# Reading a nanobody interface with a PARP-type domain

How can a nanobody grip a surface that mixes charged groups with greasy ones? This site on a PARP-type domain-containing protein presents helices bearing acidic and hydrophobic side chains, beside strands with hydrophobic residues of their own.

Target sequence: MFISETKHTARKAHRCDYCRGTIPAGTSYLNISGKWQGDFYSARGHTDCRDLWLALYDEYADHGEGMAFDLPEVISDLVSPQEAQESLDAQRGYFPHAVNRLEWSLRRWLADDDAEGGAHV

Starting nanobody: EVQLVESGGGLVQAGGSLGLSCSASGLTFSLAVMGWYRQAPGKQREFVARIYITGVTRYADTVKGRFTISRDNAKNTVYLQMNSLKPEDTAVYYCSSIDFFGQEYWGQGTLVTVSS

The two are predicted to dock like this:
């Protein structure tokens, strides 16, 4: 297993792999790359979204099982929409901008799921 | 290889203060989320404090206002300043870190004993 984490300033807009929101040009982001189980992985993310991911990992994941980076998908798979909102409200004081971007992306994900015929409870 | 080494534990009187340090190697420290946990004999390990890469800090309710976590990225070191110590703070204190795959790393622990 090989892991490289680096901080960059965006020269153009990128998409955050954690929250699906935009990383604007001129802002800092993290690039994470590594080799795991024979495959290369690469991700870009807001620094606060990486912190939020770790905070949510501590709450939701079975330790040692891992948790995917894509937070709208992970949250929607693990908890009800009400539980998701309660968790994000608890995080808002610590990571206000990451929570705001994630809420926006989660609403879009849920709207797309309803349009595709998915049950939303 | 990630290595976390705690130091600063010892015996202290109730109401006293003690500072813990944790030196980290084998990781990019400025991009590491660092934390402290503790375990009293016969009890489960419990969260004490965490400092995130953005500088955000979090504390267990039982230590808020008494303990302060900080970091020095130039020295690859995280600190826990413990004030107004109580006998119930007696525990082995562990330094921790979590990488971007969610893999957890732990130090060997340092014993803090708070006497009445």
């Amino acid at each position: 297993m090989f892991i490289s984490e680096t901080k960059h300033t965006a020269r153009k807009a990128h998409r955050c792999d954690y929250c699906r929101g935009t990383i604007p040009a001129g802002t800092s982001y993290l690039n994470i790359s590594g080799k795991w189980q024979g495959d290369f992985y690469s991700a870009r993310g807001h620094t606060d979204c990486r912190d939020l991911w770790l905070a949510l990992y501590d709450e939701y994941a079975d330790h040692g099982e891992g948790m995917a980076f894509d937070l709208p998908e992970v949250i929607s798979d693990l908890v009800s929409p009400q539980e998701a909102q309660e968790s994000l409200d608890a995080q808002r004081g610590y990571f206000p901008h990451a929570v705001n971007r994630l809420e926006w992306s989660l609403r879009r994900w849920l709207a797309d799921d309803d349009a595709e015929g998915g049950a939303h409870v | 290889e990630v290595q976390l080494v705690e130091s600063g534990g010892g015996l202290v009187q109730a109401g006293g203060s003690l500072g813990l340090s944790c030196s980290a190697s084998g990781l990019t420290f400025s991009l590491a989320v660092m934390g402290w946990y503790r375990q009293a004999p016969g009890k489960q390990r419990e969260f004490v404090a965490r400092i995130y890469i953005t500088g955000v800090t979090r504390y267990a309710d039982t230590v808020k206002g008494r303990f302060t976590i900080s970091r020095d990225n130039a020295k690859n070191t995280v600190y826990l300043q413990m004030n107004s110590l109580k006998p119930e703070d007696t525990a082995v204190y562990y330094c921790s870190s979590i990488d971007f795959f969610g893999q957890e790393y732990w130090g060997q622990g340092t014993l803090v004993t708070v006497s009445s």

The structures and binding outcomes described here come from computer prediction, not from measurement. Numbering runs sequentially along each chain, without an antibody numbering scheme. Substitutions are always in the binder, and each mutant is built from and compared with the best design so far.

## CDR2 and the target helices

Problem: What does R58->H in CDR2 do?

Solution: Predicted binding is reduced. Histidine still rests against target Y94 but lacks arginine's hydrogen bond to target Q91. Binder F100 gains contact with target W53, yet the starting design stays ahead.

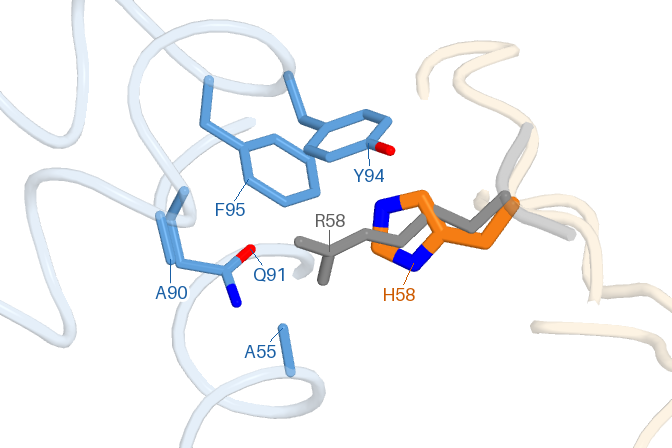
R58->H near target Q91 and Y94, with the old side chain gray, the new one orange and target residues blue. In every panel, a dashed line is a polar contact in that particular model; some don't hold up in repeat predictions, and the text doesn't count them.

Problem: How do Y52->W and T54->P fare together in CDR2?

Solution: The mutant scores far below the start, with no reliable binding pose. The tyrosine lay against target D51, A55 and F95, while the threonine hydrogen-bonded to target D51 through side chain and backbone. Tryptophan adds bulk and proline cannot donate hydrogen bonds, so either could be responsible.

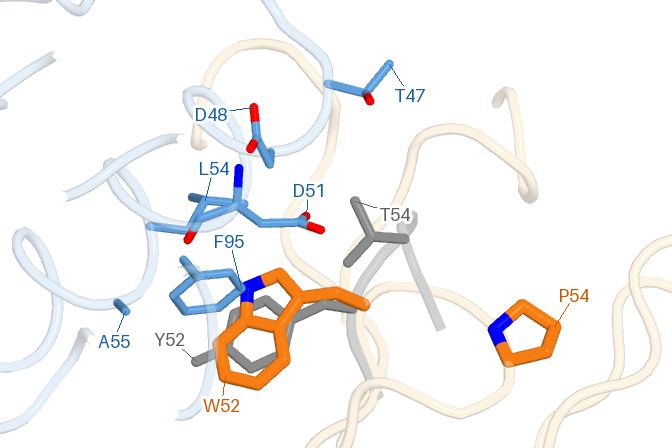
Y52->W and T54->P laid onto the earlier pose, near target D51, A55 and F95.

Problem: What follows from R58->Q?

Solution: The mutant is predicted to bind worse. Glutamine keeps contact with target Y94 but makes no hydrogen bond to target Q91 here, and binder L31 loses contact with target T6.

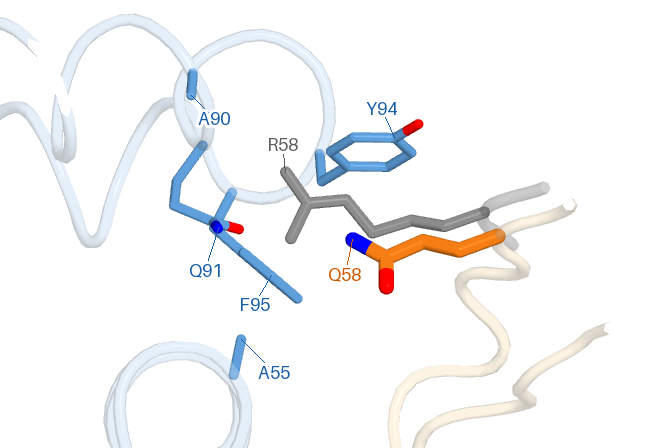
R58->Q beside target Q91 and Y94.

Problem: What is the effect of Y52->A?

Solution: Computed binding drops sharply, and the model cannot place the binder with confidence. A methyl group probably cannot cover the surface that tyrosine occupied across target D51, A55 and F95.

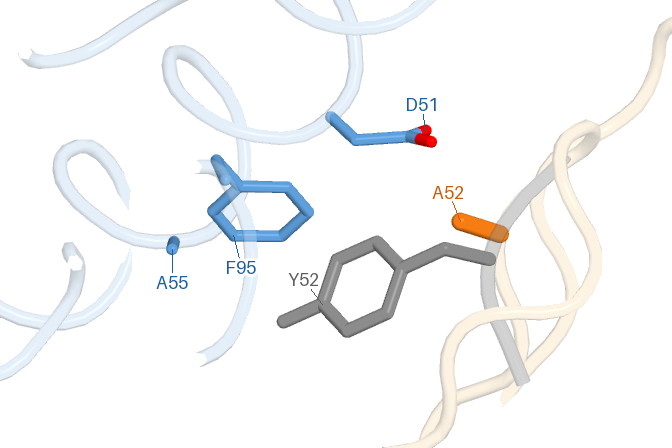
Y52->A with target D51, A55 and F95.

Problem: How does T54->Q compare?

Solution: It is expected to reduce affinity. Glutamine retains the backbone hydrogen bond to target D51 and touches target T47 and D48, but threonine's side-chain bond to D51 is gone. A short hydroxyl-bearing side chain seems better placed for that carboxylate.

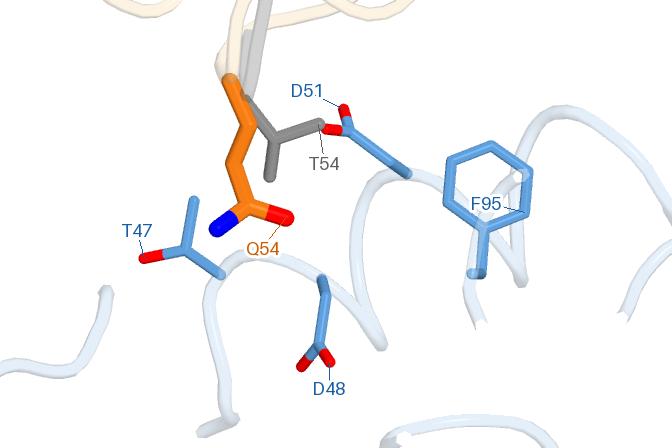
T54->Q near target T47, D48 and D51.

Problem: What happens with V56->L in CDR2?

Solution: Predicted binding is greatly reduced, and no dependable pose emerges. Valine sat against the rings of target Y94 and F95. Leucine is also hydrophobic, so its extra length or different branching is the likely difficulty.

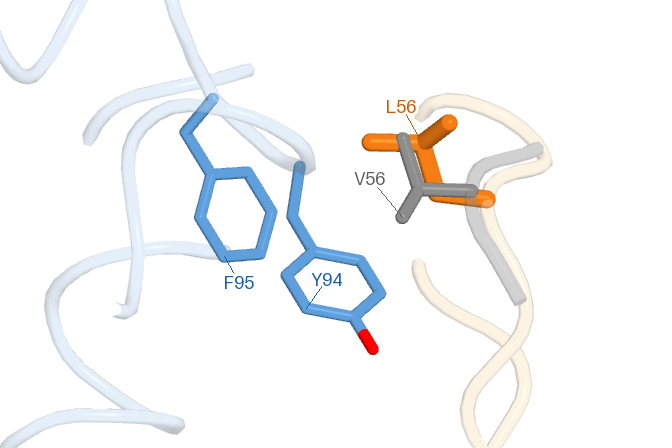
V56->L beside target Y94 and F95.

Problem: How does R58->T fare?

Solution: Predicted binding is essentially unchanged, so the starting design is retained. Threonine touches target Y94 without bonding to target Q91. Losing that bond therefore cannot by itself explain the histidine and glutamine results, and the contacts leave the difference unresolved.

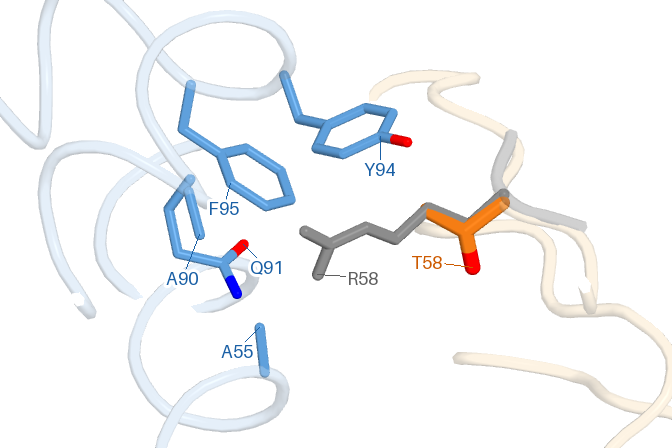
R58->T near target Q91 and Y94.

## The CDR3 tip and the other loops

Problem: What comes of V56->F in CDR2 with F100->Y and F101->L in CDR3?

Solution: The mutant is predicted to bind far worse, and its placement is uncertain. Originally, binder F100 met target I3, I32 and F69, and binder F101 met target M1, I3 and W36. Both hydrophobic contacts are altered while a ring replaces the valine beside target Y94 and F95, so no single cause can be assigned.

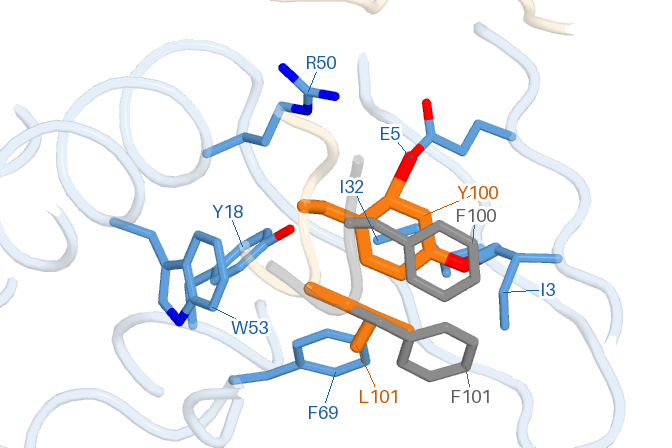
F100->Y and F101->L near target I3, I32 and F69.

Problem: What results from T54->D in CDR2 with D99->E and F100->N in CDR3?

Solution: Computed binding goes down. Aspartate replaces threonine's hydrogen bonds with a negative charge close to target D51, and binder I53 loses its hold on that residue too. Glutamate only grazes target I3, which the old aspartate contacted, while asparagine gains hydrogen bonds to target E5 and Y18. Repulsion at D51 is a plausible cause, though it is not isolated.

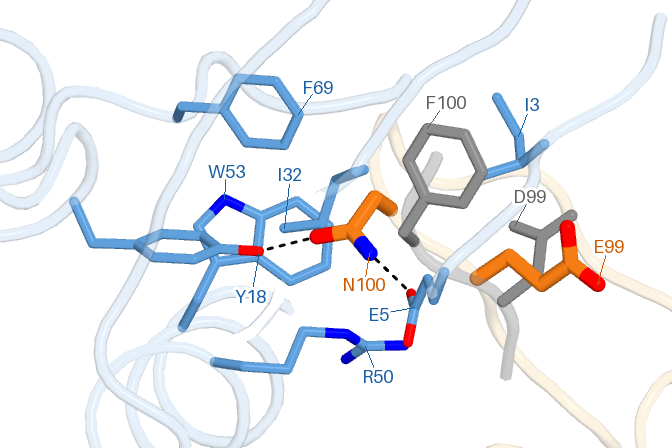
F100->N and D99->E near target I3, E5, Y18 and I32.

Problem: How do R58->L in CDR2 and F101->W in CDR3 perform?

Solution: The pair is expected to reduce affinity substantially, and yields no trustworthy pose. Leucine cannot hydrogen-bond to target Q91, but threonine managed without that bond. Crowding by tryptophan near target I3 and W36 is possible but untested alone.

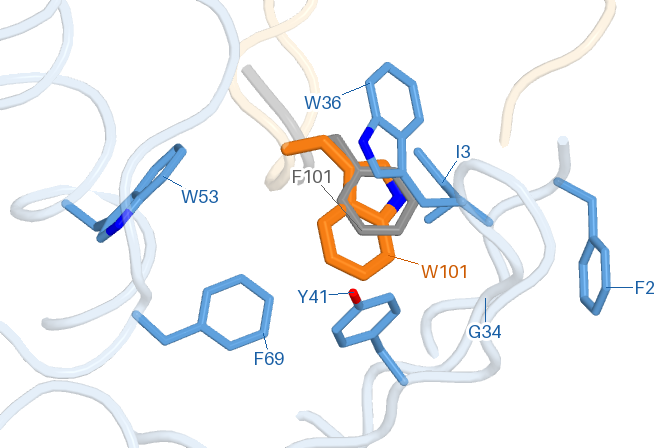
F101->W among target I3, W36, Y41 and F69.

Problem: What do V33->A in CDR1, I53->P in CDR2 and F100->A in CDR3 do together?

Solution: Predicted binding is improved, and all three carry forward. Binder A33 only brushes target L54, which P53 now contacts, giving up isoleucine's backbone bond to target D51. Binder A100 touches target I3 and I32 but no longer F69, and binder F101 now reaches I32. Smaller side chains may let the loops settle differently, but none can be credited individually.

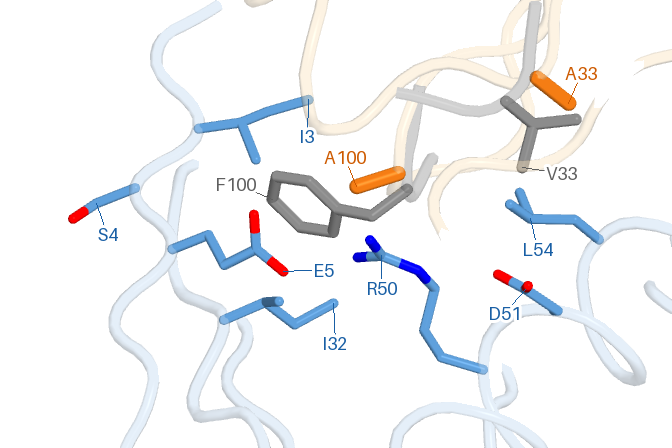
F100->A and V33->A near target I3, I32 and L54.

Problem: What does I98->L in CDR3 change?

Solution: It is expected to enhance affinity and joins the best design so far. In the preceding design, isoleucine scarcely reaches target L54, whereas leucine nestles against both L54 and Y57. Binder Q103 also gains contact with target W36. Moving the side-chain branch outward appears to suit this hydrophobic patch.

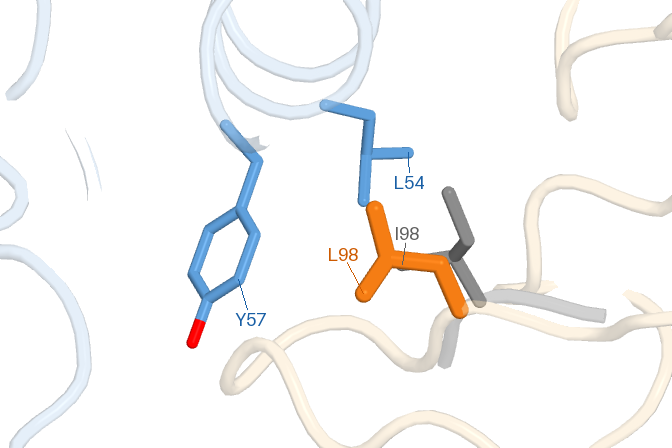
I98->L beside target L54 and Y57.

## Across the helical face and strands

Problem: How does R58->Q fare in this background?

Solution: It scores about level with the best design so far and is not adopted. This time glutamine preserves both the hydrogen bond to target Q91 and the contact with target Y94. Its earlier penalty apparently depends on the surrounding residues.

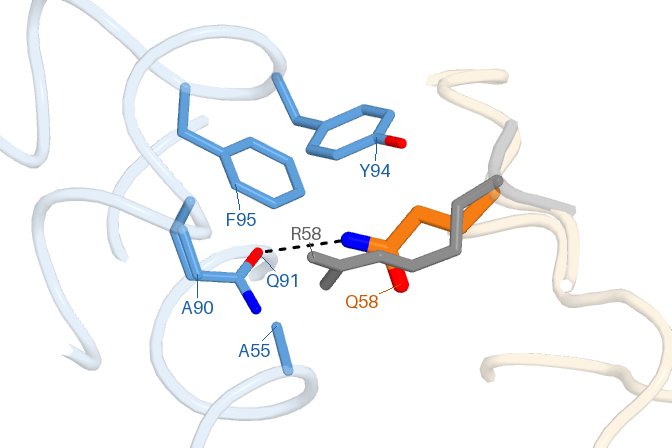
R58->Q with target Q91 and Y94.

Problem: What follows from Y52->L and V56->T in CDR2?

Solution: Computed binding falls steeply. Leucine keeps target D51 and F95 but loses tyrosine's contacts with target L54 and A55. Threonine keeps target Y94 but loses F95, perhaps because a hydroxyl suits that aromatic surface less than valine's methyl. Binder T54 also loses its backbone bond to target D51, while binder Y37 gains a hydrogen bond to target D58.

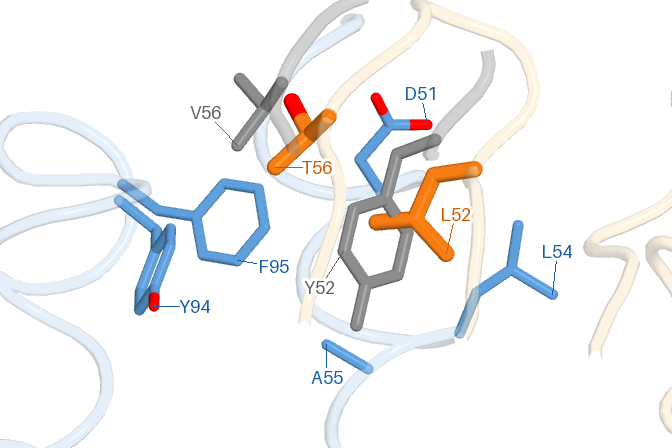
Y52->L and V56->T near target D51, Y94 and F95.

Problem: What is the effect of P53->R in CDR2 with A100->L in CDR3?

Solution: The mutant scores far below the best design so far, without a credible pose. Proline lay against target R50 and L54, and alanine against target I32. Both replacements are larger, and either might disturb the fit.

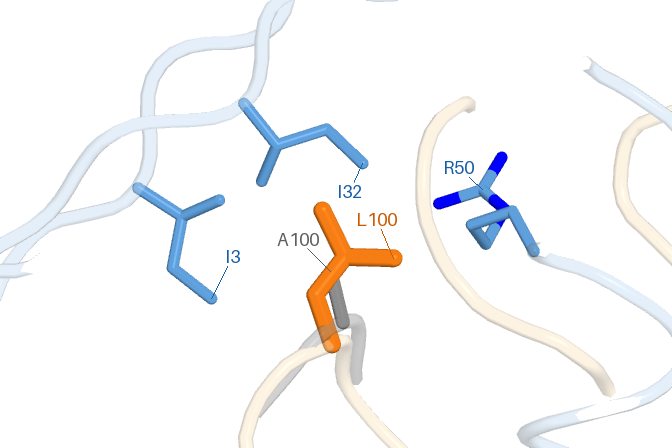
A100->L near target I3, I32 and R50.

Problem: What does E104->K in CDR3 do?

Solution: Predicted binding is reduced. Glutamate sat near the like charge of target D58, and lysine forms a salt bridge with it instead. That looks favorable, so the contacts do not explain the outcome.

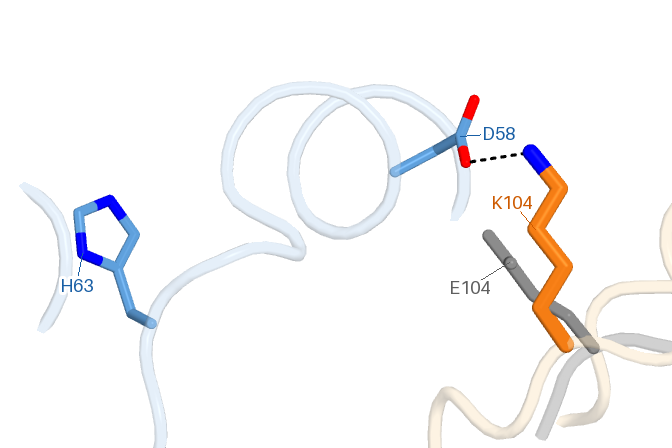
E104->K with target D58 and H63.

Problem: How do Y52->L and R58->Q fare together?

Solution: The mutant is predicted to bind better, and both substitutions are kept. Leucine again holds target D51 and F95, while glutamine retains arginine's contacts with target Q91 and Y94. Binder framework residue Y37 gains a hydrogen bond to target D58, and binder E104 meets target Y57. Since R58->Q alone made little difference, leucine or the pairing probably supplies the gain. This also casts suspicion on V56->T in the earlier pair.

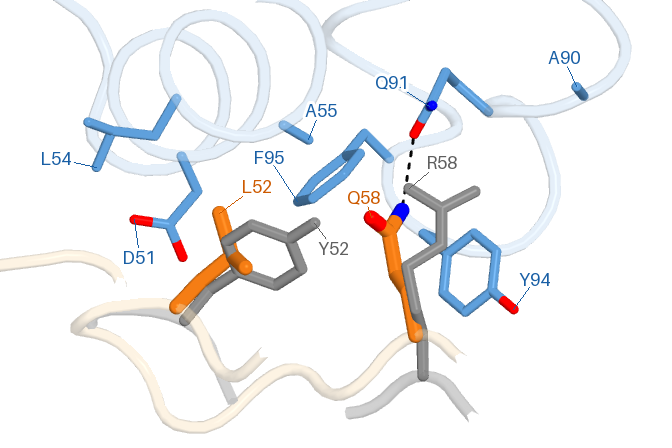
Y52->L and R58->Q near target D51, Q91, Y94 and F95.

Problem: What comes of A33->L in CDR1 with V56->W in CDR2?

Solution: Predicted binding is much reduced. Leucine keeps target L54 and adds D58, but tryptophan only skims target Y94 and F95, where valine fitted closely. Backbone bonds from binder T54 to target D51 and from binder G102 to target Y57 disappear. Added bulk at either position may shift the loops.

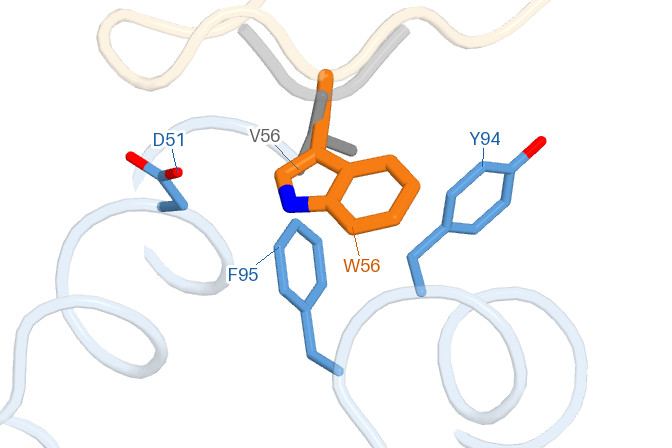
V56->W near target D51, Y94 and F95.

Problem: What does P53->R do alone?

Solution: Computed binding goes down sharply, with no convincing pose. A long, positive side chain replaces proline beside target R50 and L54, suggesting crowding or charge repulsion. This could account for the earlier result with A100->L, leaving that substitution's own effect unknown.

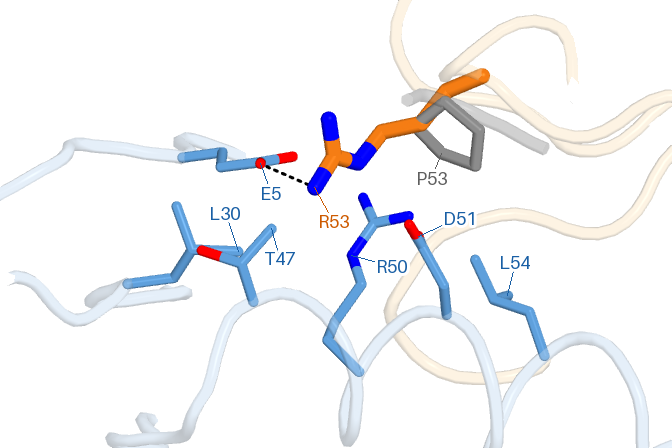
P53->R near target R50, D51 and L54.

## What this target wants

The best design overall carries V33->A, Y52->L, I53->P, R58->Q, I98->L and F100->A. It is predicted to bind far better than the start, with a confidently modelled interface.

Its sequence: EVQLVESGGGLVQAGGSLGLSCSASGLTFSLAAMGWYRQAPGKQREFVARILPTGVTQYADTVKGRFTISRDNAKNTVYLQMNSLKPEDTAVYYCSSLDAFGQEYWGQGTLVTVSS

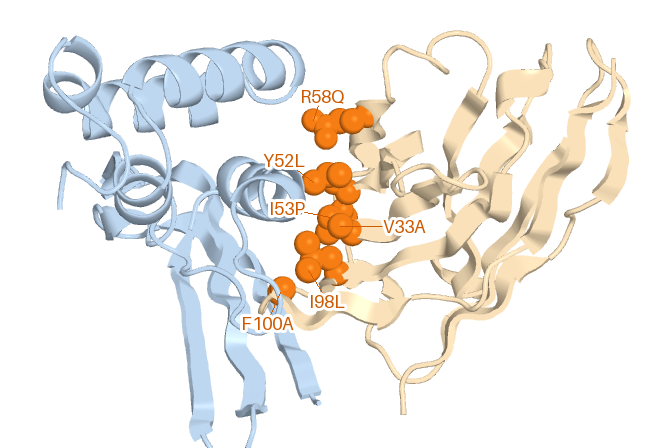
The whole complex, with the target pale blue, the binder pale orange and side chains that differ from the start as orange spheres.

Along the helices, the predictions favor well-fitted hydrophobic residues: binder L98 against target L54 and Y57, L52 against target F95, and V56 against target Y94 and F95. Polar anchors come from binder T54 at target D51, binder Y37 and R50 at target D58, and the G102 backbone at target Y57. Binder position 58 accepts arginine or, in a suitable background, glutamine facing target Q91 and Y94.

On the strands, binder F101 spreads its ring across target I3, I32 and Y41. Compact residues at binder positions 33, 53 and 100 are favored as a group.

The predictions argue against alanine at binder position 52, arginine at 53 and lysine at 104. Every mutant replacing T54, V56 or F101 also scores lower, though often with other substitutions present. A new salt bridge or a larger hydrophobic side chain does not by itself ensure better predicted binding.